An arginine on the first strand of the target, a STAS/SEC14 domain-containing protein from Hymenobacter, put a positive charge in the middle of the site addressed by this antibody Fv. Every complex described here was modelled, and every outcome is a prediction from those models, not a measurement.

Target sequence: MGRILEHPDGYAWVLYKESPRELTEFWALLTHLGQLLLRRQWRRILVDMHLIQPLSEPEKQFLVDEWYTRKIARPEHVCVAYVVARDAIARLSIHQIQAEARKQNKSDAFQTLAEAQAYLLSCPI

Starting Fv: VH: EVQLVQSGAEVKKPGASVKVSCKASGYTDDVYGFHWVRQAPGQGLEWIGGINPQAGFIKYRQKFQGRVTMTADTSTSTVYMELSSLRSEDTAVYYCARGPLLYTISFDDDDDYVWGQGTLVTVSS VL: DVQVTQSPSSLSASVGDRVTITCRSSQSIDPGYSDGYLSWYLHKPGKAPQLLIYEASNRASGVPDRFSGSGSGTDFTLTISSLQPEDFATYYCMQEYRYTSTFGQGTKVEIK

Here is the predicted structure of the unmutated complex.
Amino acid sequence: MGRILEHPDGYAWVLYKESPRELTEFWALLTHLGQLLLRRQWRRILVDMHLIQPLSEPEKQFLVDEWYTRKIARPEHVCVAYVVARDAIARLSIHQIQAEARKQNKSDAFQTLAEAQAYLLSCPI
Amino acid sequence: EVQLVQSGAEVKKPGASVKVSCKASGYTDDVYGFHWVRQAPGQGLEWIGGINPQAGFIKYRQKFQGRVTMTADTSTSTVYMELSSLRSEDTAVYYCARGPLLYTISFDDDDDYVWGQGTLVTVSS
Amino acid sequence: DVQVTQSPSSLSASVGDRVTITCRSSQSIDPGYSDGYLSWYLHKPGKAPQLLIYEASNRASGVPDRFSGSGSGTDFTLTISSLQPEDFATYYCMQEYRYTSTFGQGTKVEIK
Repeated sequence: MGRILEHPDGYAWVLYKESPRELTEFWALLTHLGQLLLRRQWRRILVDMHLIQPLSEPEKQFLVDEWYTRKIARPEHVCVAYVVARDAIARLSIHQIQAEARKQNKSDAFQTLAEAQAYLLSCPI
Repeated sequence: EVQLVQSGAEVKKPGASVKVSCKASGYTDDVYGFHWVRQAPGQGLEWIGGINPQAGFIKYRQKFQGRVTMTADTSTSTVYMELSSLRSEDTAVYYCARGPLLYTISFDDDDDYVWGQGTLVTVSS
Repeated sequence: DVQVTQSPSSLSASVGDRVTITCRSSQSIDPGYSDGYLSWYLHKPGKAPQLLIYEASNRASGVPDRFSGSGSGTDFTLTISSLQPEDFATYYCMQEYRYTSTFGQGTKVEIK
């Protein structure tokens, strides 16, 4: 359902695949992401969503309840750049949580990988 | 679904250079890497280096540092490996392989790691 | 410099045998993700290498259940529970550390 890469420029790169997700896999990915950020003392995340399937209602609620609140262990302050989904329904499902994401962390969404990377490099360490 | 097709066999003299190409076809939008591996006659597999064009990352094994150059042309989905100052011990079958580079974790990975057919490079006086 | 040592370097076995190959690394695999960076390959003369196991213990697509991988840190094992005629080949482990991949020297599995 997804991959996490450790980019040499000091940020985590999360890629969501086209394949369906189980909620437990989604939780496990976020748990590993949080652990990576804490271990490396990194605060920057690239979330590549261009292939992502629409977020389910349980997944959206899980992000709000577990990730944004830091119930899943992660650094208090993170900077997140999103590459927007190519699927219109997926973009709508993600849009519903972006206002809450911006309240919790520095984040923005971009049409291209290059723009998302440039934004991340502008983030405070 | 992903297939890798390499350029044809080469015969070179000592001191020359060789450039081997590896063209990917099928689905290639992943944040994946390409590796170059060789096998000399009667020897085991030897990793030369890797390139992740989307991540802007290249790494060479130290033994080859200064003699190898890896490049990519994303518009044609082709990666290249050039080895210079050839010696007789560089005679080998050279493989490209598509697989993780910078990879730290995968969930529900249904991607095959894929190898090219190999390119014989013969270095003889 | 990561060094990766396979054991044994060769073995003779019969169809139906259980085969165990070990791989030892001079460096612990990624201190943050303990079972992610070791792979096992099968290689036959004249063919491209075939991935068997990735991330120490996960079978690649289409790989039969008789192949299993285990281990963490510096010590890893490939097991073939019941050797088949098509399994006579050379086997390699490969470790990634600090963005560099290193193959073991290979283990040749020959018919007895």

Binder residues are marked HC or LC for the heavy or light chain, and unmarked residues belong to the target. Numbering is sequential along each chain.

At the outset that arginine, R3, was hydrogen-bonded to HC Y32 and HC S106 and formed a salt bridge with HC D111. CDR-H3 ran alongside the strand, pairing backbone to backbone with M1, G2, I4 and E6. CDR-H2 lay against H7, P8 and W13, while CDR-L1 reached H32, L36 and R39.

The first variant, HC A55K, was predicted to weaken binding. This CDR-H2 alanine had rested against W13 and made a backbone hydrogen bond to H7. The lysine variant could not be placed reliably, but a long, charged side chain probably suited that close approach poorly.

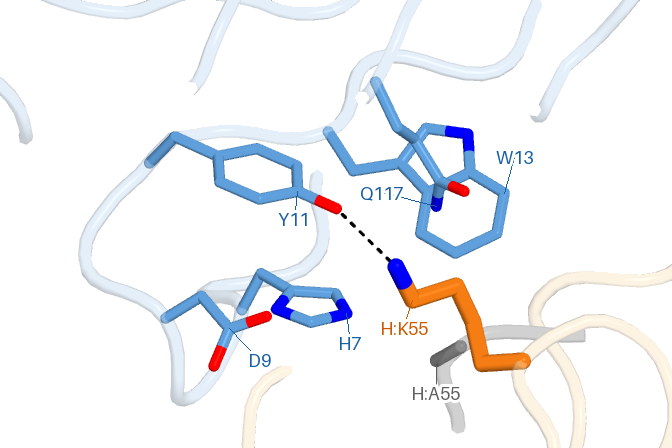
HC A55K near target H7, W13 and Q117, with the old side chain gray, the new one orange and the target residues blue. Here and below, any dashes link polar atoms that lie close in one sampled model; the text follows the consensus of the predictions, so the two can differ.

Combining HC D108R with LC Y99F left the modelled interaction about the same. The aspartate had only grazed M1 and K17, and the tyrosine E6 and P8, so there may have been little to lose. The new geometry was uncertain, and neither substitution was kept.

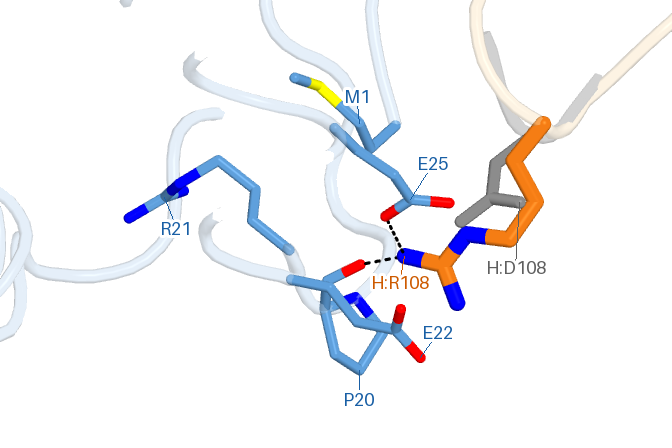
HC D108R with target M1, R21, E22 and E25.

With HC N52D, the modelled interaction got weaker. The CDR-H2 asparagine had made only glancing contact with L5, and the variant gave no trustworthy pose. Since the two side chains are nearly the same size, the cost may have come from putting a charge beside a hydrophobic residue.

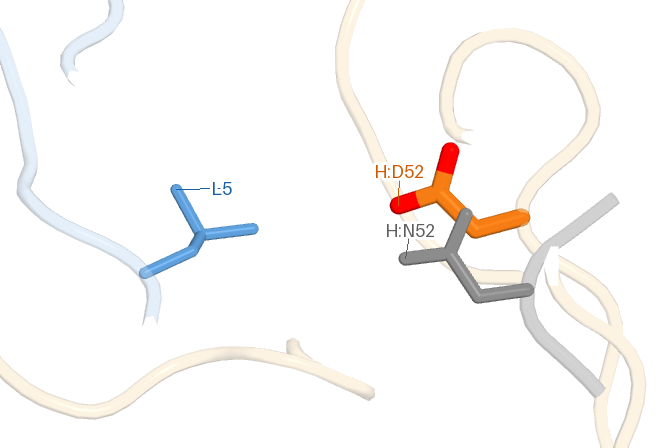
HC N52D beside target L5.

The pair HC A55D and HC L101R was also predicted to weaken binding. The CDR-H3 leucine had no persistent target contact, which made the alanine against W13 the more obvious suspect. With two substitutions and no dependable structure, however, neither could be singled out.

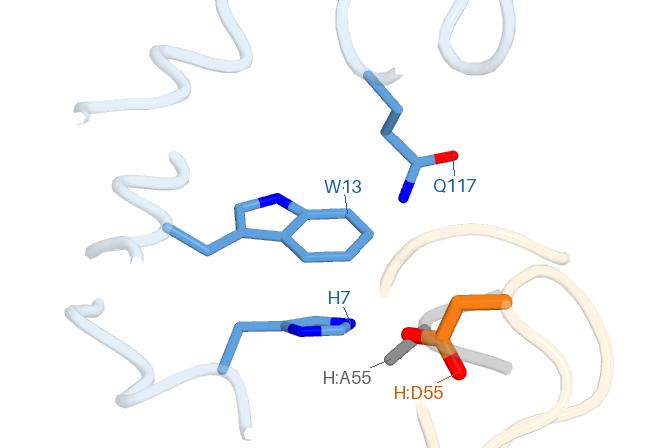
HC A55D laid onto the earlier design's pose, with target H7, W13 and Q117.

LC A56V made no appreciable difference to predicted binding and was not retained. The variant's placement was uncertain, but the result fitted a CDR-L2 position that had not steadily engaged the target.

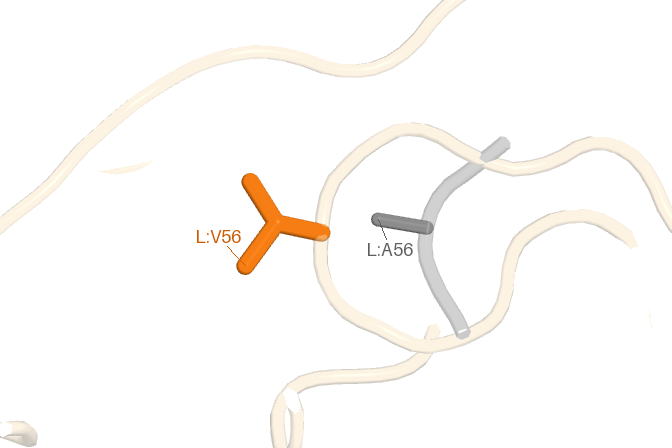
LC A56V, with no target residue close enough to be drawn.

HC N52R weakened the modelled interaction, and the starting Fv remained the working design. No reliable contacts could be read for the arginine. Both charges had now fared worse than asparagine, suggesting that this spot near L5 preferred a neutral side chain, or that the amide helped shape the loop.

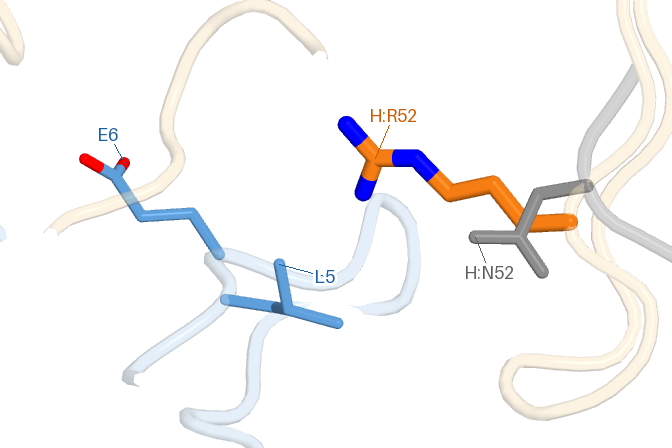
HC N52R near target L5 and E6.

Predicted binding held level with LC D30E, which was set aside. The CDR-L1 aspartate had formed a salt bridge with R39, whereas the longer glutamate found no lasting partner. A like-charge approach between LC R98 and R40 also disappeared, perhaps offsetting the loss.

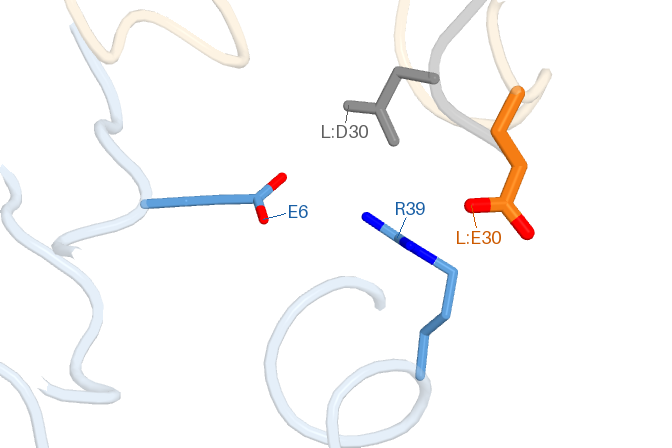
LC D30E with target E6 and R39.

Together, HC G99F, HC D111Y and LC E96H were predicted to strengthen binding, and this variant became the working design. HC 111 exchanged its salt bridge with R3 for a light touch on K17, and the other two positions had no steady target contact before or after. Elsewhere, LC R98 gained a salt bridge with E6 but approached the like-charged R39, and LC Y33 stopped packing against L36 and R39. These mixed changes did not clearly explain the gain or point to any one substitution.

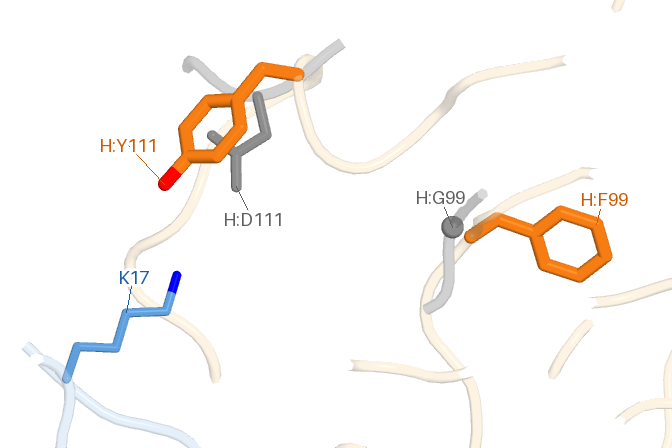
HC D111Y and HC G99F with target K17, the old binder laid onto the new pose.

HC Y32W left predicted binding essentially unchanged and was not carried forward. In CDR-H1, tryptophan preserved the tyrosine's packing against R3 but lost its hydrogen bond. The larger ring may have compensated, as may the separation of LC R98 from R39.

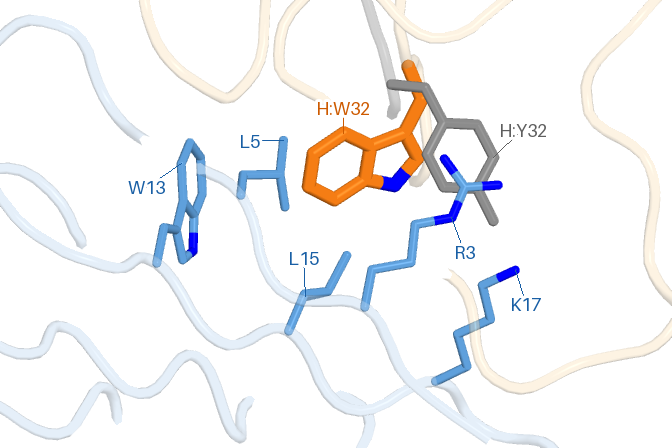
HC Y32W among target R3, L5, W13, L15 and K17.

The modelled interaction was likewise unmoved by HC F107L, so phenylalanine stayed. In the working design the ring had only brushed M1, G2 and E25, while leucine settled against the helix at A28 and L29. That packing, and relief of the repulsion between LC R98 and R39, may have balanced the loss of a salt bridge from HC D108 to R3.

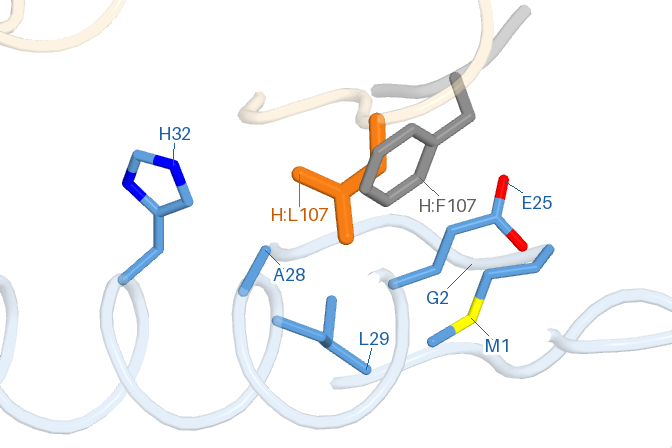
HC F107L with target M1, G2, E25, A28, L29 and H32.

HC A55L with HC I105Q made the modelled interaction far weaker. The CDR-H3 isoleucine had paired its backbone with I4 and packed against both I4 and H32, spanning strand and helix. Polar glutamine would plausibly fill that space poorly, and leucine may have crowded W13. The variant had no credible pose, and the two effects could not be separated.

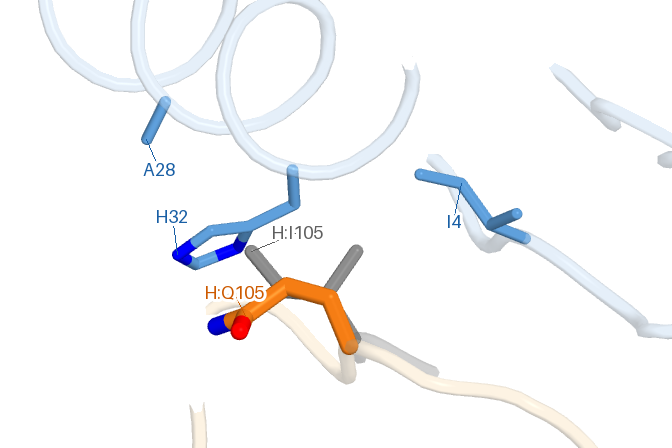
HC I105Q near target I4, A28 and H32.

HC Y32D was predicted to strengthen binding and entered the working design. A salt bridge to R3 replaced the tyrosine's hydrogen bond and packing. HC D29 also bridged to R3 as HC D108 let go of it, and LC Y99 gained a hydrogen bond to the backbone of E6. Given the neutral result with tryptophan, complementary charge seemed more useful here than extra aromatic surface.

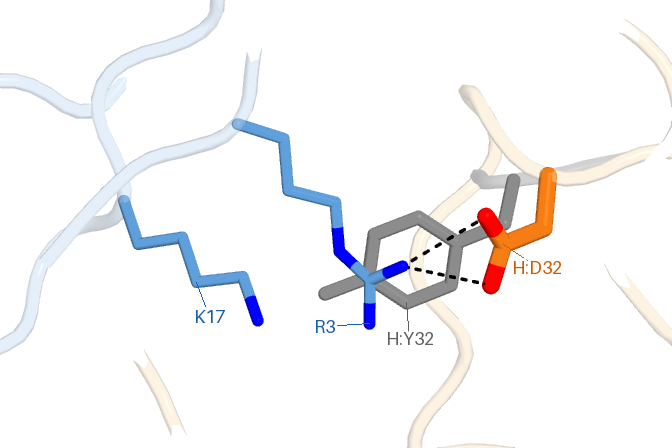
HC Y32D with target R3 and K17.

With HC F99P and LC G32D, the modelled interaction got far stronger, and both were kept. Where the CDR-L1 glycine had made no steady contact, aspartate made a backbone hydrogen bond to R39 and packed against R40, a basic patch that should suit an acid. HC 99 still had no regular target partner, though proline might have stiffened the base of CDR-H3. HC A55 gained a backbone hydrogen bond to Q117, and HC V31 shifted from L5 to R3 and W13, while HC D29 lost its bridge to R3 and HC L102 left L5. Neither substitution was tested alone, so the source of the gain stayed open.

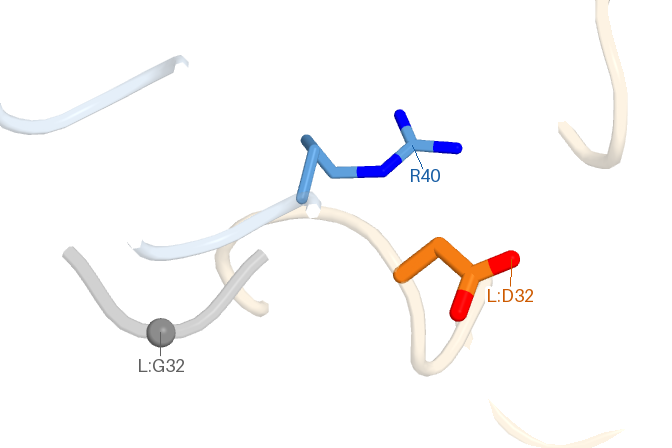
LC G32D with target R40, the old binder laid onto the new pose.

HC S106E strengthened predicted binding further and joined the working design. Serine had hydrogen-bonded to R3 and lain against it, whereas glutamate formed salt bridges with both R3 and K17, probably thanks to its added reach and charge. HC Q54 picked up a hydrogen bond to R3, although HC V31 lost its packing against R3, W13 and L15.

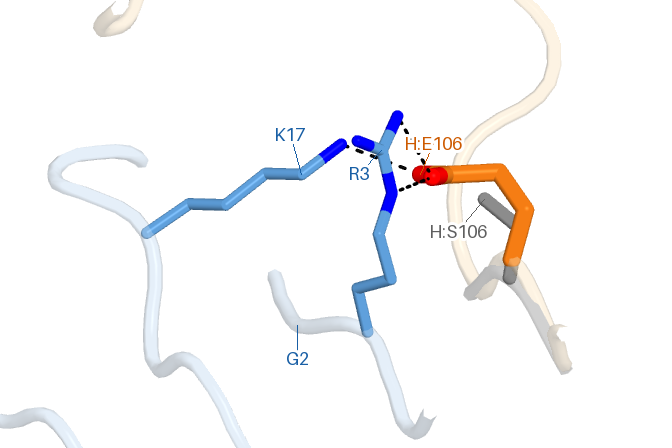
HC S106E with target G2, R3 and K17.

The combination of HC L101Y, HC Y103H and HC E106Y was predicted to weaken binding greatly. HC 101 lost a marginal contact with R3, and histidine at HC 103 preserved the backbone pairing with E6. Tyrosine at HC 106 merely packed against R3, giving up both salt bridges. HC F107 gained a backbone bond with M1, and HC Q54 came away from L15. The lost bridges were the likeliest cause, though the other substitutions may have contributed.

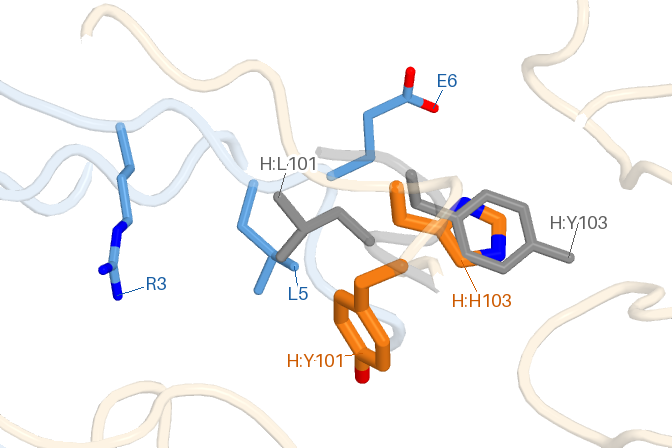
HC Y103H and HC L101Y near target R3, L5 and E6.

The best design overall was therefore the one completed by HC S106E, with far stronger predicted binding than the start and a confidently modelled interface. It carried HC Y32D, HC G99P, HC S106E, HC D111Y, LC G32D and LC E96H.

Final Fv: VH: EVQLVQSGAEVKKPGASVKVSCKASGYTDDVDGFHWVRQAPGQGLEWIGGINPQAGFIKYRQKFQGRVTMTADTSTSTVYMELSSLRSEDTAVYYCARPPLLYTIEFDDDYDYVWGQGTLVTVSS VL: DVQVTQSPSSLSASVGDRVTITCRSSQSIDPDYSDGYLSWYLHKPGKAPQLLIYEASNRASGVPDRFSGSGSGTDFTLTISSLQPEDFATYYCMQHYRYTSTFGQGTKVEIK

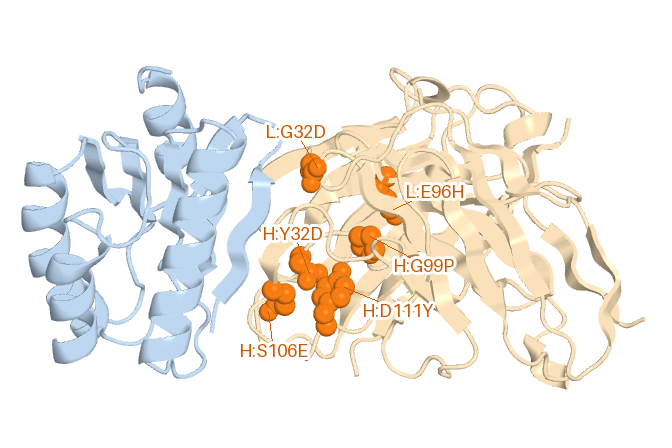
The whole final complex, with the target pale blue, the binder pale orange and side chains that differ from the start as orange spheres.

Above all, the predictions favored acidic side chains around R3 and K17, with HC D32 bridging to R3, HC E106 to both and HC D108 to K17. These charges accompanied a CDR-H3 backbone paired with the target strand, joining HC Y103 to E6, HC I105 to I4 and HC F107 to G2. Hydrophobic side chains at HC 105 and HC 107 met the helix around H32, and leucine was tolerated at the latter. In CDR-H2, the models favored a small HC A55 against W13 and a neutral HC N52, while HC F57 covered L5, H7 and P8, with LC Y99 also against P8. HC P99 and LC D32 were favored as a pair, although neither made a steady contact in the final model. The changes to avoid were a charge at HC 52 and lysine at HC 55 and, on the less direct evidence of combined substitutions, other larger residues at HC 55, a polar residue at HC 105 and loss of the acid at HC 106.